Student: The target is the ribonuclease P protein component of Shewanella amazonensis: MTSYTFTRELRLLTPAQFQAVFTNPVKASSAEITLLATPNTQEHPRVGLTVPKKQVKRAHDRNRVKRVIRESFRMHQHDLPSLDIVVLVRKGVMDLENPELHKLVDKLWRKLSRRFNG

The starting nanobody is: QVQLVESGGGMVQPGGSLRLSCAASGFDDSIFLMSWVRRAPGKGPEWVSTIMVENGAINYADSVKGRFTISRDNAKNTLYLQMNSLKPEDTALYYCAAVDYDSPHPHWGQGTQVTVSS

Predicted structure:
Amino acid sequence: MTSYTFTRELRLLTPAQFQAVFTNPVKASSAEITLLATPNTQEHPRVGLTVPKKQVKRAHDRNRVKRVIRESFRMHQHDLPSLDIVVLVRKGVMDLENPELHKLVDKLWRKLSRRFNG
Amino acid sequence: QVQLVESGGGMVQPGGSLRLSCAASGFDDSIFLMSWVRRAPGKGPEWVSTIMVENGAINYADSVKGRFTISRDNAKNTLYLQMNSLKPEDTALYYCAAVDYDSPHPHWGQGTQVTVSS
């Protein structure tokens, strides 16, 4: 049975994990979101997600953005390479409604996979 | 323009102490994390410590735990590394690194030299 649950194992949690991604990352980006990634040894992807107050001021909006990105990641967890991925969210993300944000993030996962494999 | 300037390096005997500083300018208010990374002669870069700016979370490399302390003065945008109980193997060029939300690439200073020898 294949699970699509967003478990703790799929998360980057510590400063050391985040820093390791920034050493020499593969990048996929748009005007609103940048993905940075580095290979891991976990045999599954992991994601570190921050939506800072300076970029998205209201907590409800931050939670909406986080929810959409987590849902997208959760549904792609078996298709992505074994990468540690940091999601950097820019102010422009607030210009996107949920359907557009979902489409953007789905596209970025595919772009990241192509750049890692090519 | 963004800039990181390290200072405080020097020559010290084993068991001694030094305090490194890194002044950050031009980042506006968007720094996500700051790190110390060192490069010993003939070796690749070695991560030392990272602090997450928003929540203050800190990690250290095992090789420096209990001897080094990272800290940050938010008002001055200055990162510090207090290095105690220095060993010859701590000899390296120490770089300050910062990642901000507006530029997904790490920014690096020029480094400050630490030499630990009798």

How does it sit?

Tutor: All structures and binding effects here are computed predictions, not laboratory measurements. Numbering is sequential along each chain, not an antibody scheme.

The binder's Phe32, Leu33 and Val99 gather around Phe22 on a target helix. Along that helix, CDR2 covers Pro15 and Ala16, while binder Ser35 and framework Trp47 meet Gln19. Tyr101 in CDR3 reaches the target's loop at Thr50 and strand at Leu88.

Student: What does threonine in place of Phe32 do?

Tutor: This CDR1 ring rests against target Phe18, Phe22 and Thr50. Predicted affinity falls sharply, and no reliable binding arrangement emerges. A small polar residue probably cannot cover that aromatic patch.

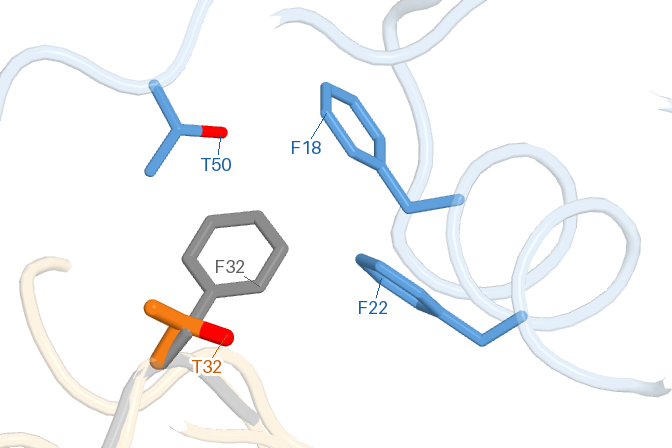
Threonine (orange) in place of binder Phe32 (gray), with target Phe18, Phe22 and Thr50 in blue. These views use one predicted model apiece and draw its polar contacts as dashes; the description keeps to bonds found in a majority of the models.

Student: And aspartate in place of Leu33?

Tutor: The leucine, also in CDR1, touches target Phe22. The mutation is predicted to be strongly deleterious. The binder's placement becomes uncertain, plausibly because burying a charge against a hydrophobic surface is costly.

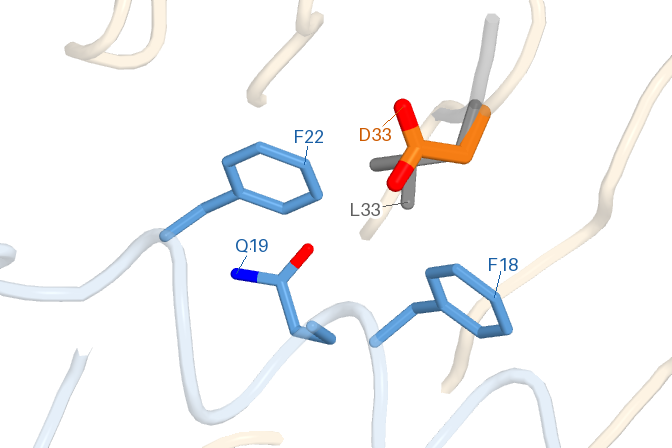
Aspartate in place of Leu33, overlaid on the earlier design's pose, with target Phe18, Gln19 and Phe22.

Student: What about glycine in place of Pro104?

Tutor: That CDR3 proline leans on target Leu36. Predicted affinity rises, making this the incumbent, the design that subsequent mutations build on. Glycine only grazes target Phe22, Leu36 and Leu88, so the benefit may come from a freer backbone letting the loop settle.

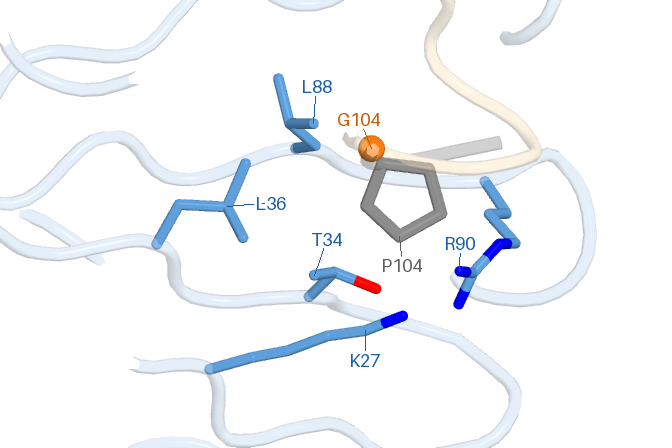
Glycine in place of Pro104, with target Lys27, Leu36 and Leu88.

Student: Serine in place of Leu33?

Tutor: In the incumbent, the leucine contacts target Phe18 and Phe22. This variant is expected to be a weaker binder. Serine hardly reaches Phe22, and binder Phe32 and Thr50 lose contact with target Val86 and Gln19, respectively. Hydrophobic bulk seems to matter here.

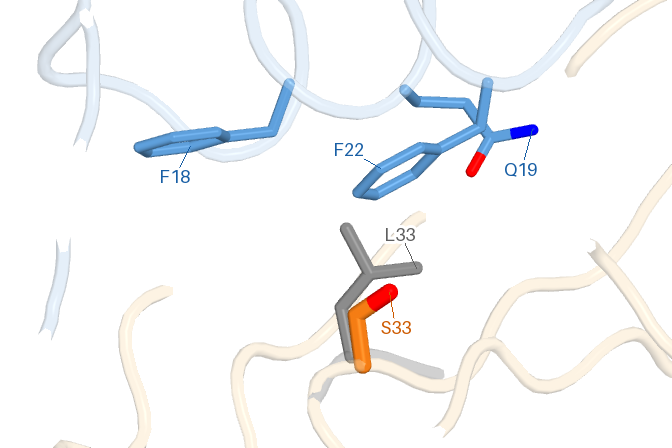
Serine in place of Leu33, with target Phe18, Gln19 and Phe22.

Student: How does threonine in place of Asp28 fare?

Tutor: This CDR1 aspartate has no lasting target contact. The trial gives a predicted gain, and Thr28 is kept. Threonine makes no lasting contact either, so the contacts do not explain the result.

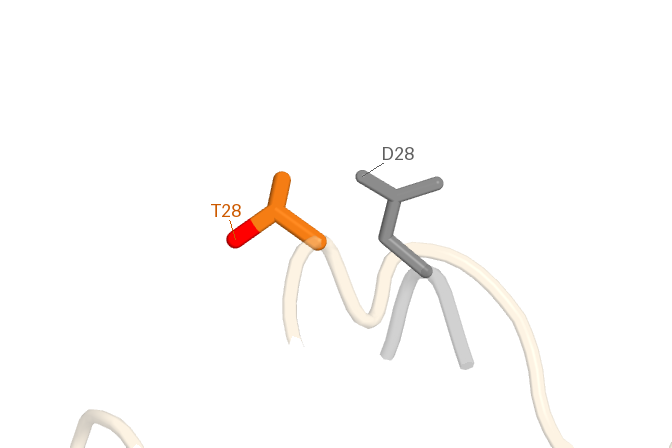
Threonine in place of Asp28, with no target residue near enough to draw.

Student: And proline in place of Gly104?

Tutor: The glycine lightly brushes target Phe22, Leu36 and Leu88. Restoring proline brings a large predicted loss. It meets target Lys27, and binder Tyr101 gains packing against target Thr50, but hydrogen bonds from binder Glu54 to target Lys53 and binder Asp102 to target Arg90 disappear. Again, a rigid loop may fit less well.

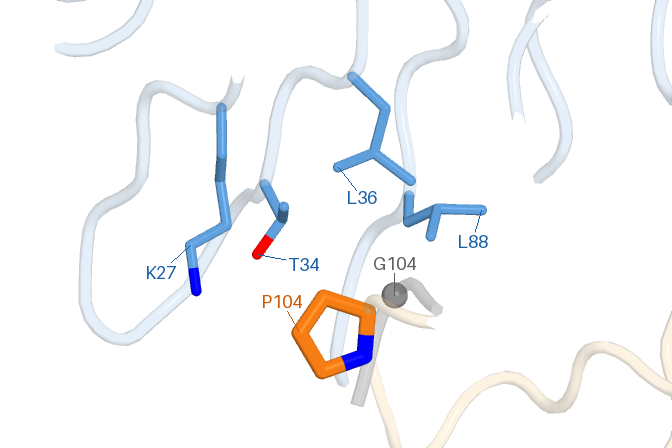
Proline in place of Gly104, with target Lys27, Leu36 and Leu88.

Student: Tryptophan in place of Tyr101?

Tutor: The tyrosine hydrogen-bonds to target Thr50, including its backbone, and lies against Pro52 and Leu88. Predicted affinity is lower. Tryptophan contacts target Pro52, Gln55 and Leu88 but lacks those bonds, suggesting that a bigger ring cannot make up for the hydroxyl.

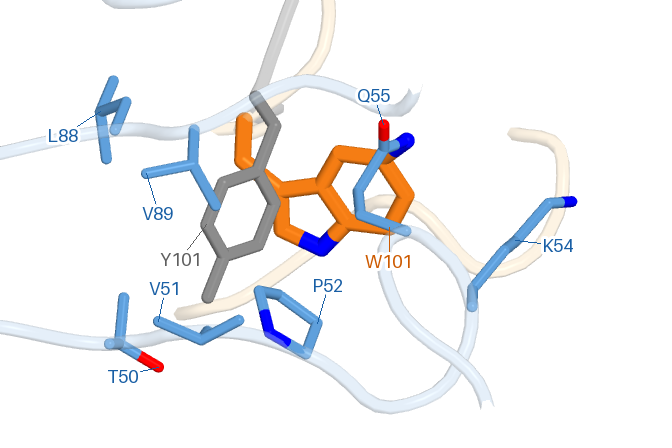
Tryptophan in place of Tyr101, with target Thr50, Pro52, Gln55 and Leu88.

Student: What happens with isoleucine in place of Ser35?

Tutor: This CDR1 serine hydrogen-bonds to target Gln19. Predicted affinity falls steeply. Isoleucine still touches Gln19, but its side chain cannot hydrogen-bond, probably leaving the amide crowded and short of a partner.

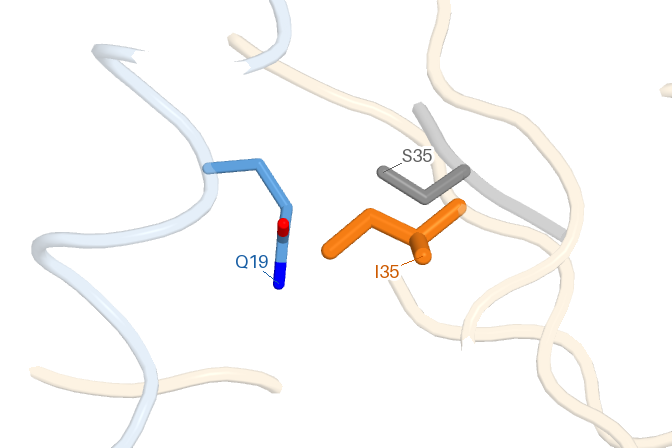
Isoleucine in place of Ser35, with target Gln19.

Student: And tyrosine in place of Glu54?

Tutor: The CDR2 glutamate lies against target Pro52 and Lys53, hydrogen-bonding to the latter's backbone. The mutation is predicted to be deleterious. Tyrosine touches target Thr50 instead, and the lost bond probably outweighs a new contact between binder Tyr101 and target Gln55.

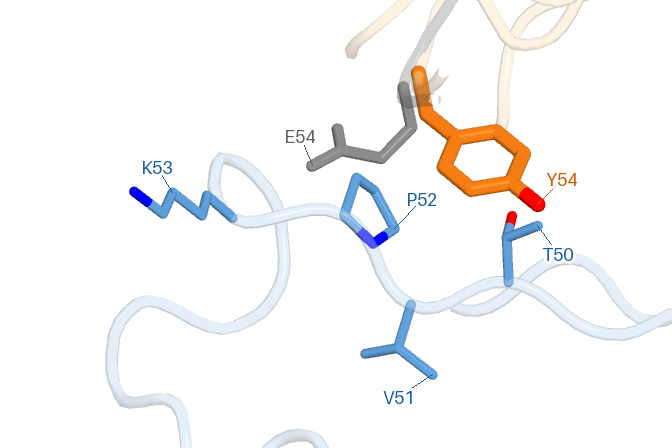
Tyrosine in place of Glu54, with target Thr50, Pro52 and Lys53.

Student: Lysine in place of Val99?

Tutor: This CDR3 valine sits against target Phe22. The variant is expected to be a much weaker binder, with no dependable placement. A long, charged side chain likely fits poorly in this nonpolar spot.

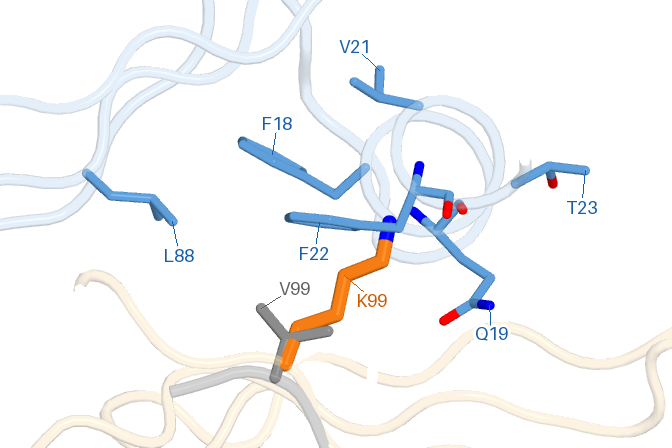
Lysine in place of Val99, overlaid on the earlier design's pose, with target Phe18, Gln19 and Phe22.

Student: What about valine in place of Asp100?

Tutor: The CDR3 aspartate just skims target Leu88. This is a predicted loss. Valine skims it too, while binder Leu33 and Tyr101 add packing against target Gln19 and Thr50, respectively. The contacts offer no clear reason.

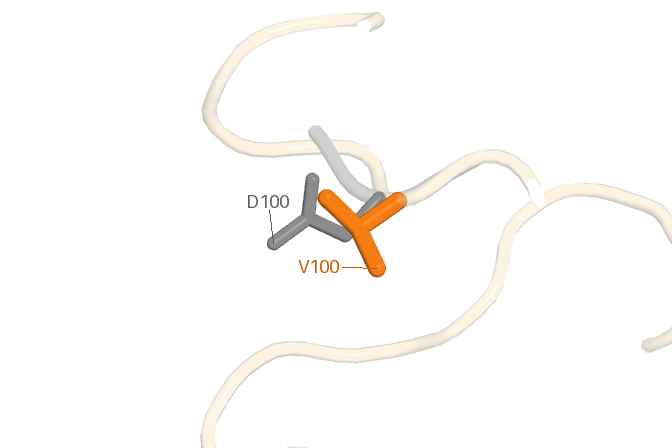
Valine in place of Asp100, with no target residue near enough to draw.

Student: And glutamine in place of Pro106?

Tutor: This CDR3 proline touches target Phe22. The mutation is predicted to be beneficial and joins the incumbent. Glutamine keeps that contact and hydrogen-bonds to target Gln19, an amide pairing that likely helps.

Elsewhere, binder Leu33 reaches Gln19, and Tyr101 gains contact with target Gln55 and a hydrogen bond to the Val89 backbone. Binder Phe32 gives up target Val86 and Leu88, and Glu54 leaves target Pro52.

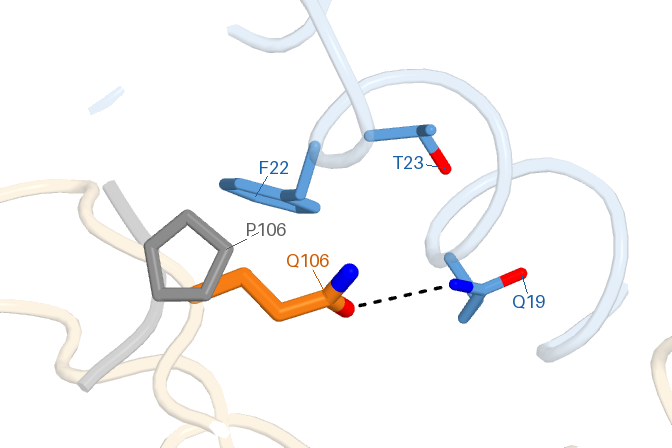
Glutamine in place of Pro106, with target Gln19, Phe22 and Thr23.

Student: On this incumbent, what does lysine in place of Val99 do?

Tutor: The valine still meets target Phe22. Predicted affinity is again far lower, and no trustworthy complex emerges. Gln106 apparently makes the site no more hospitable to lysine.

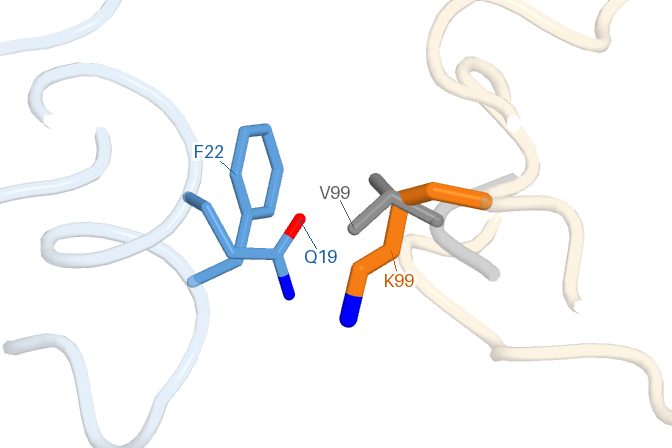
Lysine in place of Val99, with target Gln19 and Phe22.

Student: Valine in place of Leu33?

Tutor: The leucine now spans target Phe18, Gln19 and Phe22. Predicted affinity falls. Valine reaches only Phe22, and although binder Asp29 and Phe32 gain contacts, Asp102 loses its salt bridge to target Lys54. Taken with aspartate and serine, this suggests the position needs length as well as hydrophobicity.

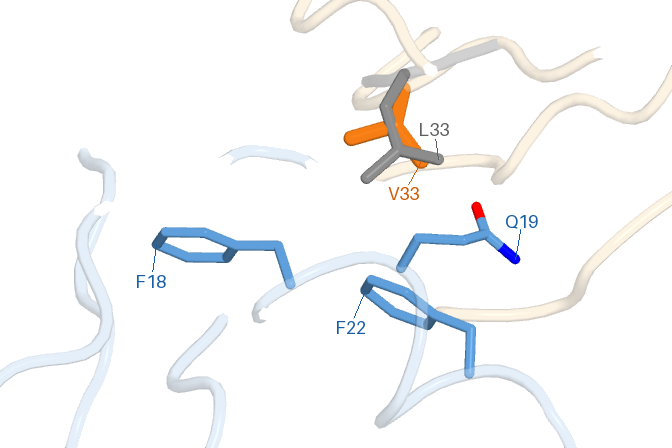
Valine in place of Leu33, with target Phe18, Gln19 and Phe22.

Student: And valine in place of Phe32?

Tutor: The ring covers target Phe18, Phe22 and Thr50. The result is a predicted loss. Valine holds no persistent target contact, so, like threonine, it is probably too short.

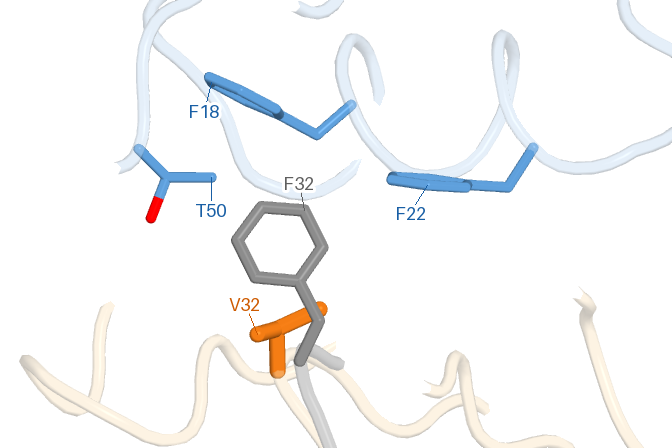
Valine in place of Phe32, with target Phe18, Phe22 and Thr50.

Student: How about valine in place of Asn59?

Tutor: This CDR2 asparagine rests on target Pro15 and Ala16, hydrogen-bonding to Thr14 and the Ala16 backbone. The mutation is predicted to be highly deleterious. Valine retains the packing but neither bond, suggesting that the start of the helix needs a polar partner.

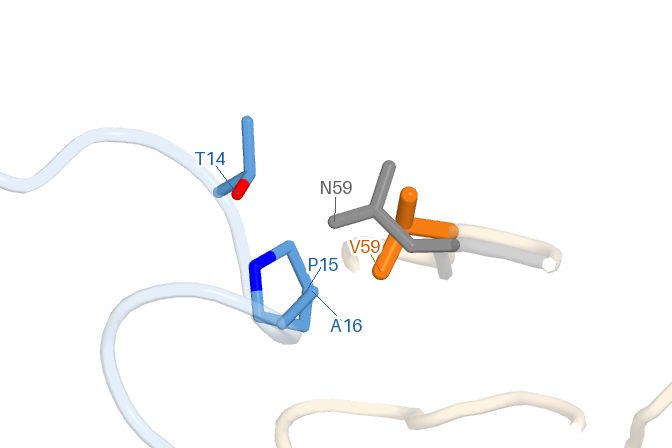
Valine in place of Asn59, with target Thr14, Pro15 and Ala16.

Student: Aspartate in place of Tyr101?

Tutor: The tyrosine now bonds to the backbones of target Thr50 and Val89 and touches Pro52, Gln55 and Leu88. Predicted affinity is lower. Aspartate scarcely reaches Pro52 and Leu88, while binder Asp102 trades its links to target Lys54 and Gln55 for a salt bridge to Arg90. As with tryptophan, tyrosine's combination of ring and hydrogen bonds appears hard to replace.

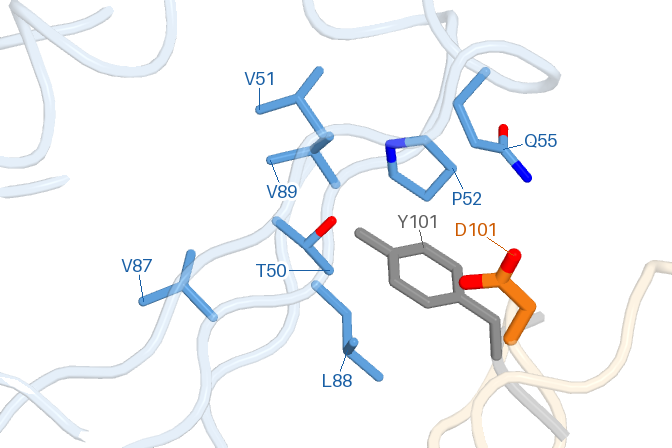
Aspartate in place of Tyr101, with target Thr50, Pro52, Gln55, Leu88 and Val89.

Student: And valine in place of Ala57?

Tutor: The CDR2 alanine touches target Pro15. The mutation is predicted to be neutral, so the incumbent stays. Valine makes the same contact, its extra bulk apparently adding little.

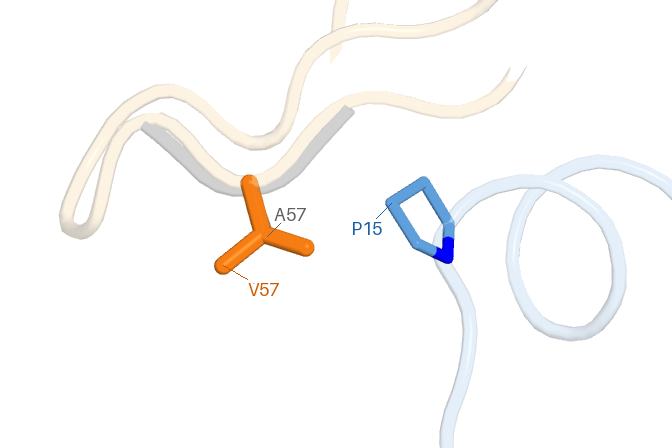
Valine in place of Ala57, with target Pro15.

Student: Which design is best overall?

Tutor: The one carrying Thr28, Gly104 and Gln106, which has a confidently modelled interface and is expected to be a much stronger binder than the start: QVQLVESGGGMVQPGGSLRLSCAASGFTDSIFLMSWVRRAPGKGPEWVSTIMVENGAINYADSVKGRFTISRDNAKNTLYLQMNSLKPEDTALYYCAAVDYDSGHQHWGQGTQVTVSS

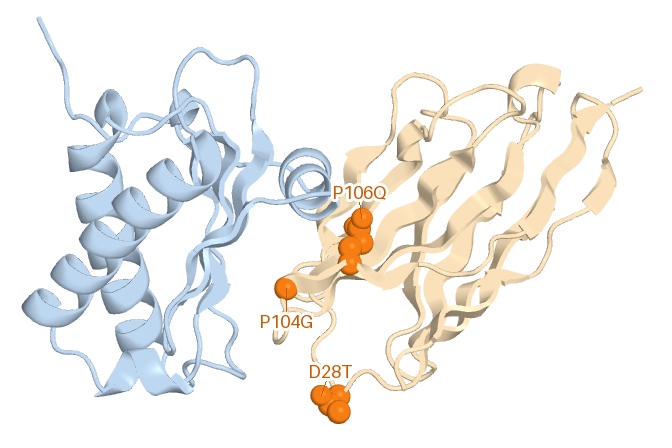
The final complex, with the target pale blue, the binder pale orange and the changes at binder positions 28, 104 and 106 as orange spheres.

Student: What does this target want from a binder?

Tutor: The predictions favor hydrophobic cover for the target's Phe18 and Phe22 patch, supplied by the binder's aromatic Phe32, long Leu33 and compact Val99. Binder Trp47, Thr50 and Met52 extend the packing along the helix, though no trial tests them, and position 57 accepts alanine or valine.

Around that core they favor hydrogen-bonding partners: Asn59 for target Thr14 and Ala16, Gln106 for target Gln19, and Tyr101 for the target backbone at Thr50 and Val89, with neighbouring Asp102 paired to target Lys54. They also prefer flexible glycine to proline at binder position 104 and, for unclear reasons, Thr28 and Asp100.

They argue against putting charge into the core, shortening its side chains, or exchanging hydrogen bonds for bulk. That includes isoleucine at binder Ser35 and tyrosine at Glu54, although neither position shows a steady contact in the final model.